# Side-chain swaps in a minibinder against o-succinylbenzoate synthase

How can a small protein grip a surface that water already serves well? This site, near the C-terminus of bacterial o-succinylbenzoate synthase, mixes charged and hydrophobic side chains. A binder must cover the greasy ones while compensating each polar group for the water it displaces.

Target sequence: MKVVSRLKIESVTIRRMGMTMKNPFTTSFGTIHQRDFLLATVQDELGNEGWGESVAFTYPWYSEETTETCIHMLRDFLIPAVLGKTIEHPDEVNEFFAPIRKNNMAKSTIEGAVWDLYAKRHDMSLAEALGGERDHIEVGISIGIEERVEDLLANVKGFIDEGYKRIKVKIKPGQDVEVIRAIRNEFPDVPLMADANSAYTLDDAEVLKELDQFNLMMIEQPLASDDIIDHAKLQRQMSTPICLDESIHSLEDTRKAVELGSCRIINIKIGRVGGLTEAKKIHDYCAAKGIDVWCGGMLESGIGRAHNVALTTLPNFTLPGDTAGSSRYWDQDIIKPEVVAENGYITVPNEAGIGYKTDIEAIDQFTVDKWVFRAE

Starting minibinder, 69 residues: KFAVEHEFIVRDADGAFLASFLIALSGDGILRQRITRLVSDDRRTMTITTETFYDDGSVETETVIIPLN

In silico complex, binder last:
Amino acid sequence: MKVVSRLKIESVTIRRMGMTMKNPFTTSFGTIHQRDFLLATVQDELGNEGWGESVAFTYPWYSEETTETCIHMLRDFLIPAVLGKTIEHPDEVNEFFAPIRKNNMAKSTIEGAVWDLYAKRHDMSLAEALGGERDHIEVGISIGIEERVEDLLANVKGFIDEGYKRIKVKIKPGQDVEVIRAIRNEFPDVPLMADANSAYTLDDAEVLKELDQFNLMMIEQPLASDDIIDHAKLQRQMSTPICLDESIHSLEDTRKAVELGSCRIINIKIGRVGGLTEAKKIHDYCAAKGIDVWCGGMLESGIGRAHNVALTTLPNFTLPGDTAGSSRYWDQDIIKPEVVAENGYITVPNEAGIGYKTDIEAIDQFTVDKWVFRAE
Amino acid sequence: KFAVEHEFIVRDADGAFLASFLIALSGDGILRQRITRLVSDDRRTMTITTETFYDDGSVETETVIIPLN
């Protein structure tokens, strides 16, 4: 079935970006003041262009991929697999990438650009091209644990007053029950979830079950970052929904987790699952199985943020996501106008593609390395 | 096969352009061109050096100095 004219991928540009964050990001190896990531531009035979973003970091603290591994895979394997190819639909990109195992964040970089290009070529917003149904998406917020409980509660109150639809708080062994109790004592009805970041094991099941009393929306990834089986054992012992993040890399991982009962909610991150096509497949599968989903964040620039906005317009994104406005992360973003959250909502743009104009001057200002690949 | 250009960009602490180094390769990975752009110490000029590499092993070099604001 051919609905629209075929497009040919004529060139790919990869930019390594350095953008200073408003709030430094702390990992186990140190503090990151500058986001090190990749942008891709894909151009077709008519001169249309689409933009994609790699969400990998300099250091592999979230997954095995880094900005360096993404560069290697893009230069040597992924771009050669797609350059010069003709497609009818972005779904075909995964067929070209099929011989290349894993490397989801690298794959997502190109695949996202092809989706944006496709949407622009067909004069559709990216949300439209994905089959999205919302004009506005709900926004949640993540807050850190403060040393003083008064500061924590003030932060929560401030975000509630700003209209955020869900509060996410980080927990870890020794800083879990008391933190949640303090919030619930002051805000008994606020939509609240906990993010555990793989800090627990099955030996902690009794502590995690104590959280059942607090009516949390979910507990995100309590156990090992690649686990599915032990999460099923844990979910059977507690009433709070488990949400899987790091454990889910594909539709197949999703199927296994759902069939085993490992979670009742899935955090979808476009880069983690290898692109928009797979993200949509996971969304559709979860919808059919009664599993709620939401869109997580990876400290994206305006381009990756715009992709998250578009994805979240699909109907089974029933829980508020982590797509906050650009001004929380950047003094200067790379799109104009930037993504804005107001009263807990982001308005979905109607313009073609991602729907925001790329700020080429800002992009060039933040570019450290640039590769241009052209079909011959 | 495909042609590749790789540009490395150097900036100062304020993000202002200082230099770039560009390498252009043919589809077979053969170096065809090298372009260096350097901002002068007083920031009043930019020197652009272009080296073109030919199949017979010869190299042609052109240097241009342009004014900056």

All structures and binding outcomes here come from computation, not measurement. Each mutant makes one swap in the template, the best design so far, and is compared with it.

## 1. His6 to Asn

Q: Binder His6 lies in the first strand. The starting design has no reliably modelled position on the target, so its contacts are unknown. What does His6 to Asn do?

A: The swap is predicted to be harmful and is dropped. The mutant cannot be placed reliably either, so no contact explains why.

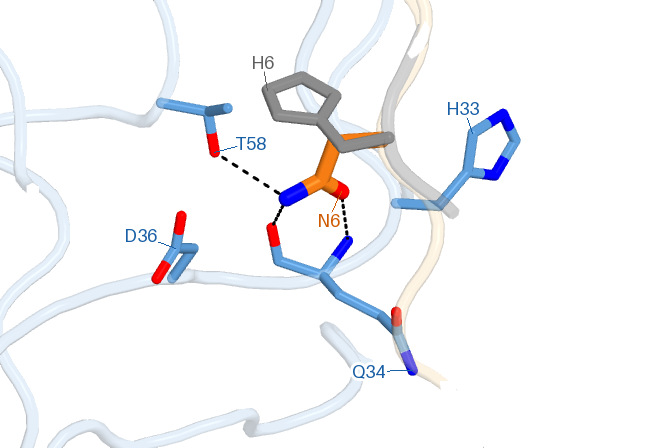
His6 to Asn, with the old side chain gray, the new one orange, and target His33, Gln34, Asp36 and Thr58 blue. Throughout, dashed lines are the polar contacts of just the one model drawn; the description keeps to bonds found in a majority of the models.

## 2. Ile9 to Asp

Q: Binder Ile9, in the same strand, has no assignable partner. How does Ile9 to Asp fare?

A: It is predicted to be deleterious, and the template stands. Placement stays uncertain, though aspartate's poor fit to strands may contribute.

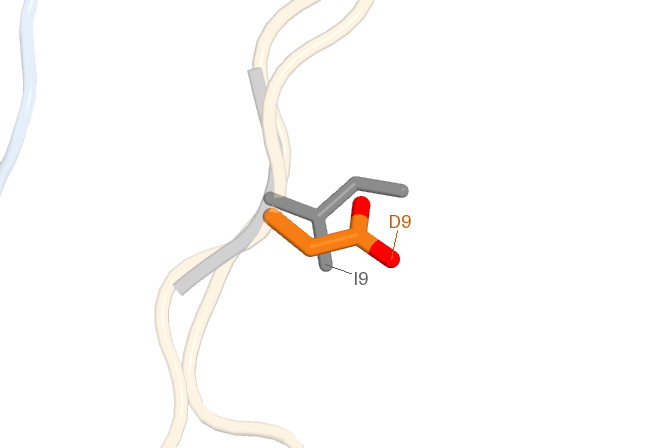
Ile9 to Asp, with no target residue near enough to draw.

## 3. Phe2 to Lys

Q: Binder Phe2 begins the strand, its contacts also unresolved. What follows from Phe2 to Lys?

A: Trading the ring for a flexible, charged chain is predicted to be harmful, so Phe2 stays. No dependable complex emerges to supply a reason.

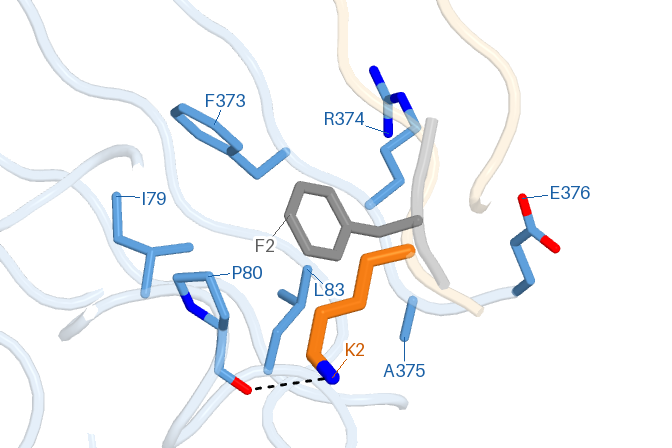
Phe2 to Lys, with target residues including Pro80, Leu83 and Phe373.

## 4. Arg11 to His

Q: Binder Arg11 sits farther along the strand, without established contacts. What about Arg11 to His?

A: On this template, the swap is predicted to be deleterious and is set aside. The binding geometry remains unsettled, as does the cause.

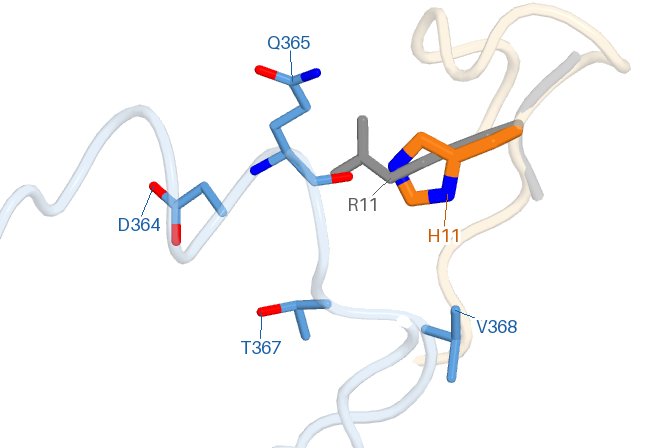
Arg11 to His, with target Asp364, Gln365, Thr367 and Val368.

## 5. Gly15 to His

Q: Binder Gly15 lies in a loop, with no known partner. How does Gly15 to His compare?

A: It is predicted to be harmful, and glycine is kept. The mutant has no trustworthy placement; perhaps the loop needs backbone angles that glycine reaches most easily.

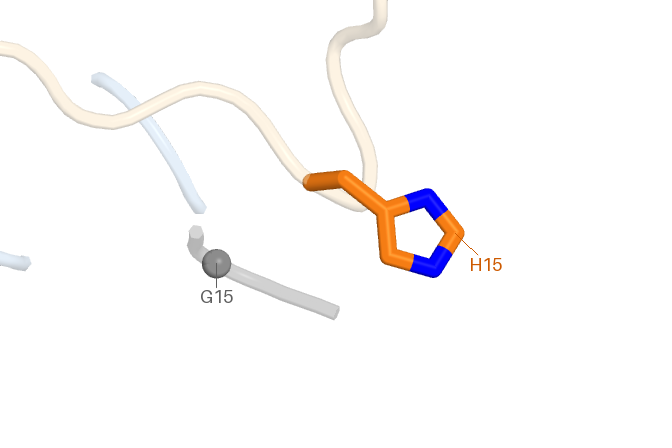
Gly15 to His, with no target residue within drawing range.

## 6. Glu5 to Phe

Q: Binder Glu5 is a first-strand acid whose contacts are undefined. What does Glu5 to Phe bring?

A: The aromatic replacement is predicted to be deleterious and is discarded. With the complex still uncertain, contacts offer no explanation.

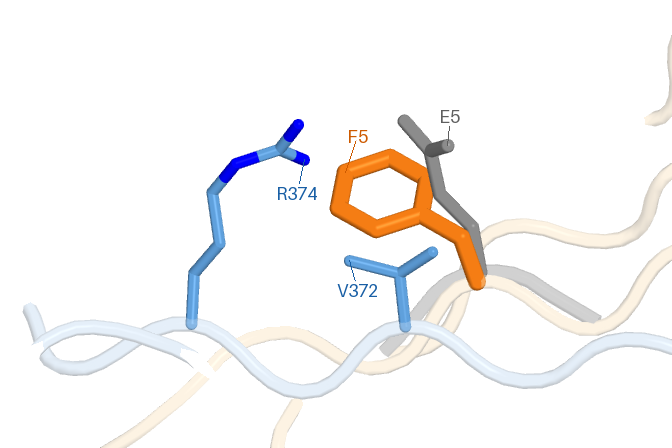
Glu5 to Phe, with target Val372 and Arg374.

## 7. Glu7 to Trp

Q: Binder Glu7, the strand's next acid, likewise has no defined partner. What happens with Glu7 to Trp?

A: This swap is predicted to be harmful, leaving the template unchanged. The mutant finds no convincing position, so the effects of added bulk and lost charge cannot be separated.

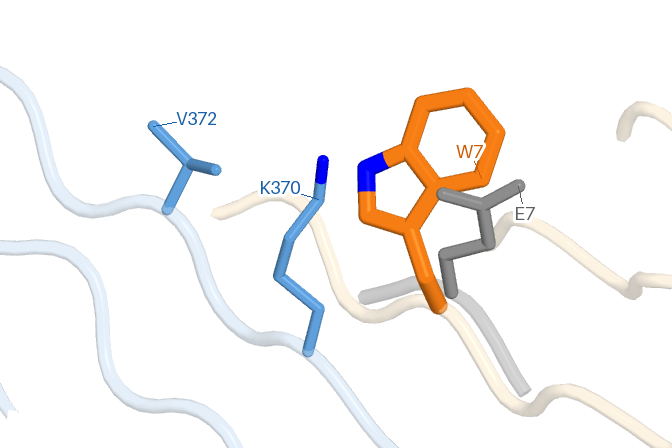
Glu7 to Trp, with target Lys370 and Val372.

## 8. Phe8 to Lys

Q: Binder Phe8 is a first-strand aromatic with unresolved contacts. How does Phe8 to Lys fare?

A: It is predicted to be highly beneficial, and the mutant becomes the template. The binder now takes a well-defined position, with Lys8 forming a salt bridge to target Asp369. An amine probably suits this acidic neighbor better than a hydrophobic ring does, and may help align the binder's strand with the target's.

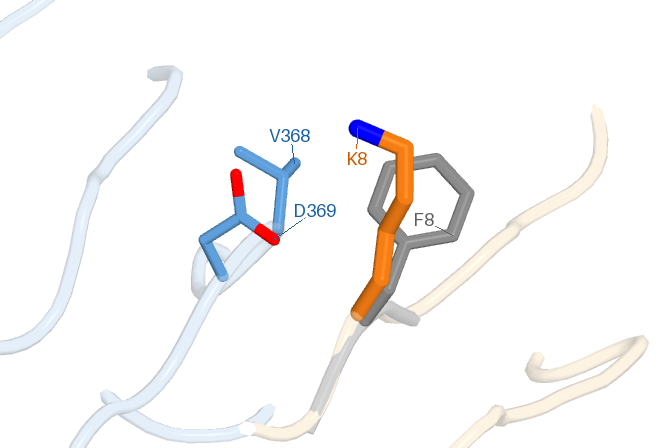
Phe8 to Lys, with target Val368 and Asp369.

## 9. Arg11 to Gln

Q: Binder Arg11 now hydrogen-bonds to the backbone of target Asp364, Gln365 and Thr367, and rests against Gln365. What does Arg11 to Gln do?

A: Glutamine is predicted to be severely harmful and is rejected. The binder loses its defined placement. Although glutamine can donate hydrogen bonds, its shape may present them poorly to the backbone at this target helix end.

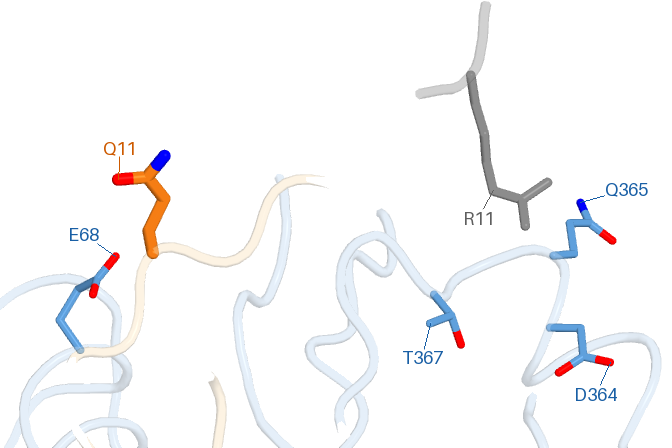
Arg11 to Gln, with target Glu68, Asp364, Gln365 and Thr367.

## 10. Ile9 to Leu

Q: Binder Ile9 nestles against target Thr367 and Val368, and pairs backbone to backbone with Val368. What comes of Ile9 to Leu?

A: The swap is predicted to be strongly deleterious, so Ile9 remains. The complex can no longer be modelled with confidence. Leucine is the same size but branches farther from the backbone, suggesting that shape or strand preference matters here.

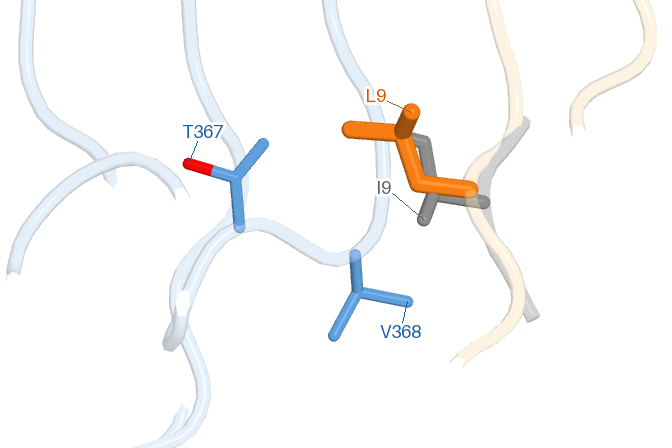
Ile9 to Leu, with target Thr367 and Val368.

## 11. Ile9 to Val

Q: With binder Ile9 still against target Thr367 and Val368, what comes of Ile9 to Val?

A: Valine is predicted to be harmful and is not adopted. It only grazes those residues, and the backbone bond to Val368 is absent. Binder Arg11 loses its bond to target Thr367, while the backbone of binder Gly27 gains one to target Glu376. Valine keeps isoleucine's branching but is a carbon smaller, probably too short to fill the space.

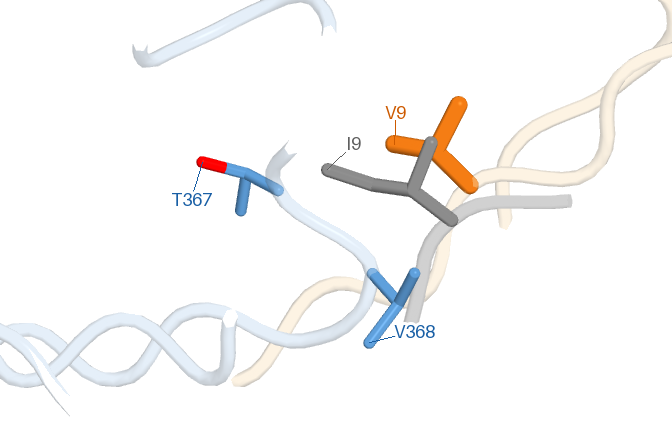
Ile9 to Val, with target Thr367 and Val368.

## 12. Ala3 to Asp

Q: Binder Ala3, early in the strand, shares a backbone hydrogen bond with target Arg374. How does Ala3 to Asp compare?

A: Despite the nearby positive charge, it is predicted to be very harmful, and alanine stays. No reliable placement survives. Aspartate's low strand propensity may undermine the backbone pairing.

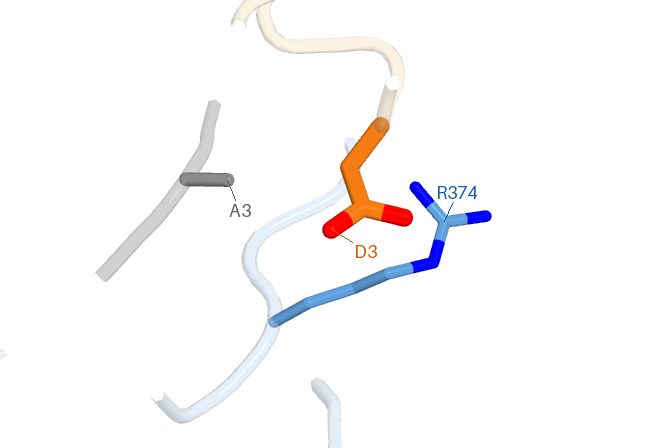
Ala3 to Asp, with target Arg374.

## 13. Ser26 to Asp

Q: Binder Ser26 occupies a loop and makes no lasting target contact. What follows from Ser26 to Asp?

A: The swap is predicted to be helpful and joins the template. Asp26 merely brushes target Glu376, but the backbone of binder Gly27 gains a hydrogen bond to that residue. Since the acids should repel, any benefit is probably indirect, perhaps through the loop's shape.

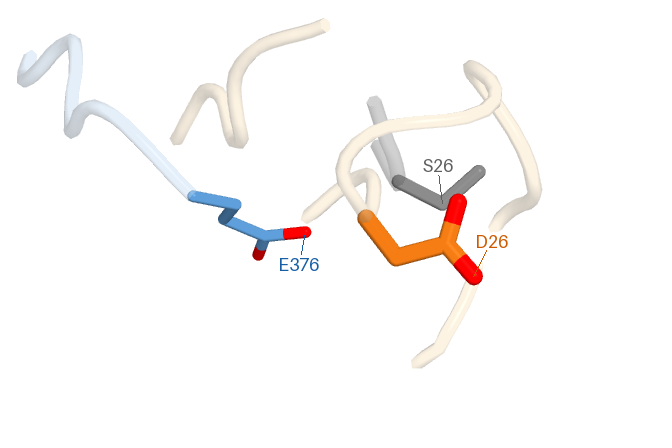
Ser26 to Asp, with target Glu376.

## 14. Glu5 to Tyr

Q: Binder Glu5 pairs its backbone with target Val372 and forms a salt bridge with target Arg374. What does Glu5 to Tyr bring?

A: Tyrosine is predicted to be deleterious, so the template keeps Glu5. The backbone bond persists and the ring leans on Val372, but the salt bridge disappears. The added packing apparently fails to repay the lost charge pair.

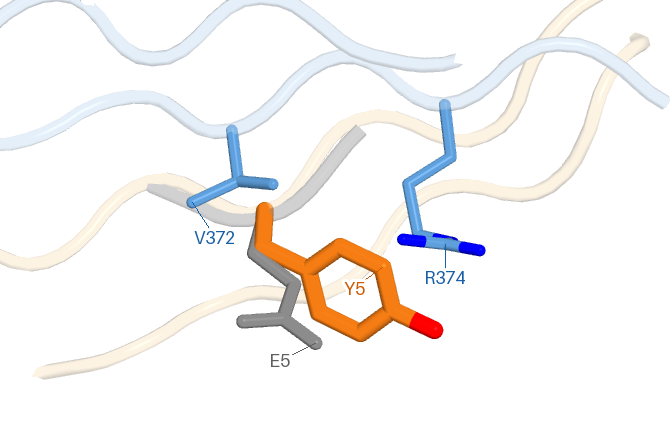
Glu5 to Tyr, with target Val372 and Arg374.

## 15. Arg11 to His

Q: Binder Arg11 bonds to the backbone of target Asp364, Gln365 and Thr367 and lies against Gln365. What does Arg11 to His do in a template carrying Lys8 and Asp26?

A: Here it is predicted to be beneficial and is carried forward. His11 retains only the hydrogen bond and packing with Gln365, so contacts alone do not explain the gain. A compact ring may cost less to immobilize than arginine or glutamine. The same swap fares worse in mutant 4, suggesting that it pays only once the binder is well seated.

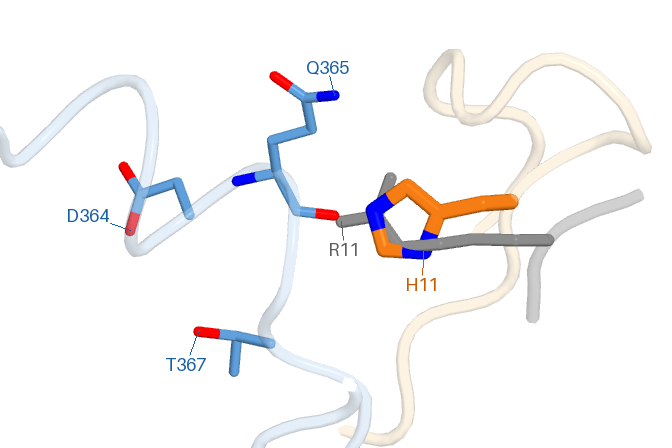
Arg11 to His, with target Asp364, Gln365 and Thr367.

## 16. Phe2 to Val

Q: Binder Phe2 sits against the hydrophobic patch of target Pro80, Leu83 and Phe373. What happens with Phe2 to Val?

A: The smaller side chain is predicted to be helpful and enters the template. Val2 touches the same patch, and binder Lys1 gains a backbone-to-backbone hydrogen bond with target Glu376. Valine stays hydrophobic, unlike the lysine of mutant 3, and its compact, strand-favoring shape may let the chain ends pair more closely.

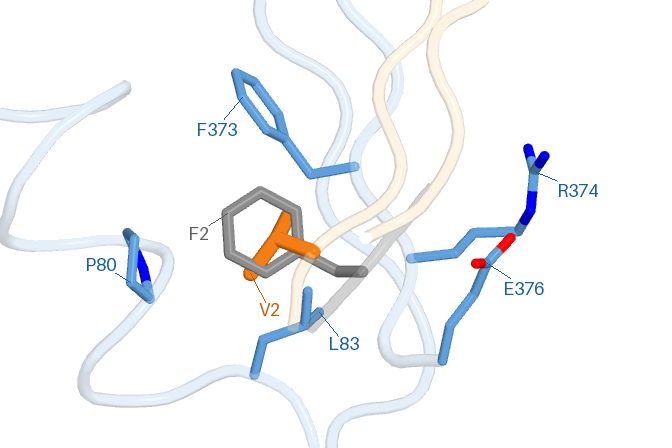
Phe2 to Val, with target Pro80, Leu83, Phe373, Arg374 and Glu376.

## The resulting design

Mutant 16 is the best overall, combining Phe2 to Val, Phe8 to Lys, Arg11 to His and Ser26 to Asp. It is predicted to be far better than the start, with a confidently modelled interface.

Final sequence: KVAVEHEKIVHDADGAFLASFLIALDGDGILRQRITRLVSDDRRTMTITTETFYDDGSVETETVIIPLN

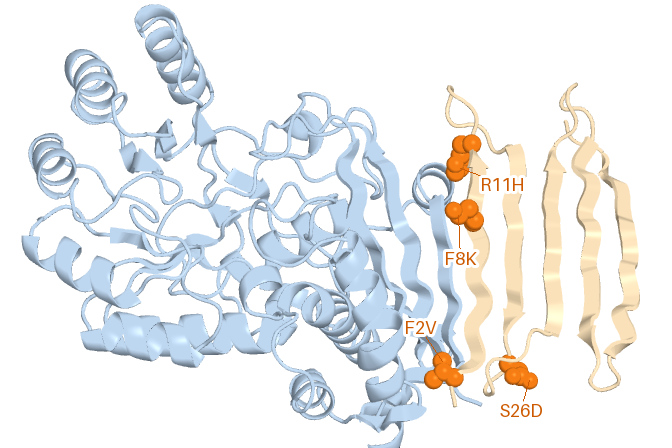
The whole final complex, with the target pale blue, the binder pale orange and side chains that differ from the start as orange spheres.

## What this target wants from a binder

The predictions favor a strand laid alongside the target's terminal strand. Binder Lys1, Ala3, Glu5, Glu7 and Ile9 pair through their backbones with target Glu376, Arg374, Val372, Lys370 and Val368, respectively.

Hydrophobic side chains do best when shaped to fit: compact valine at binder position 2 against target Pro80, Leu83 and Phe373, and isoleucine at binder position 9 against target Thr367 and Val368. Binder Val4, never varied, also meets Phe373, while binder His6 rests on target Trp371 and hydrogen-bonds to target Asp369.

Among polar choices, the predictions favor an acid at binder position 5 for target Arg374, histidine at position 11 of a seated binder for the backbone of target Gln365, and aspartate at binder position 26, beside the Gly27 bond to target Glu376. Lysine at binder position 8 brings the largest predicted gain, although its salt bridge to target Asp369 is not among the final model's contacts.

The binder swaps to avoid are aspartate at positions 3 and 9, leucine or valine at 9, glutamine at 11 and aromatics at 5. Lys2, Asn6, Trp7 and His15 are also disfavored, but only on the evidence of binders with no settled position.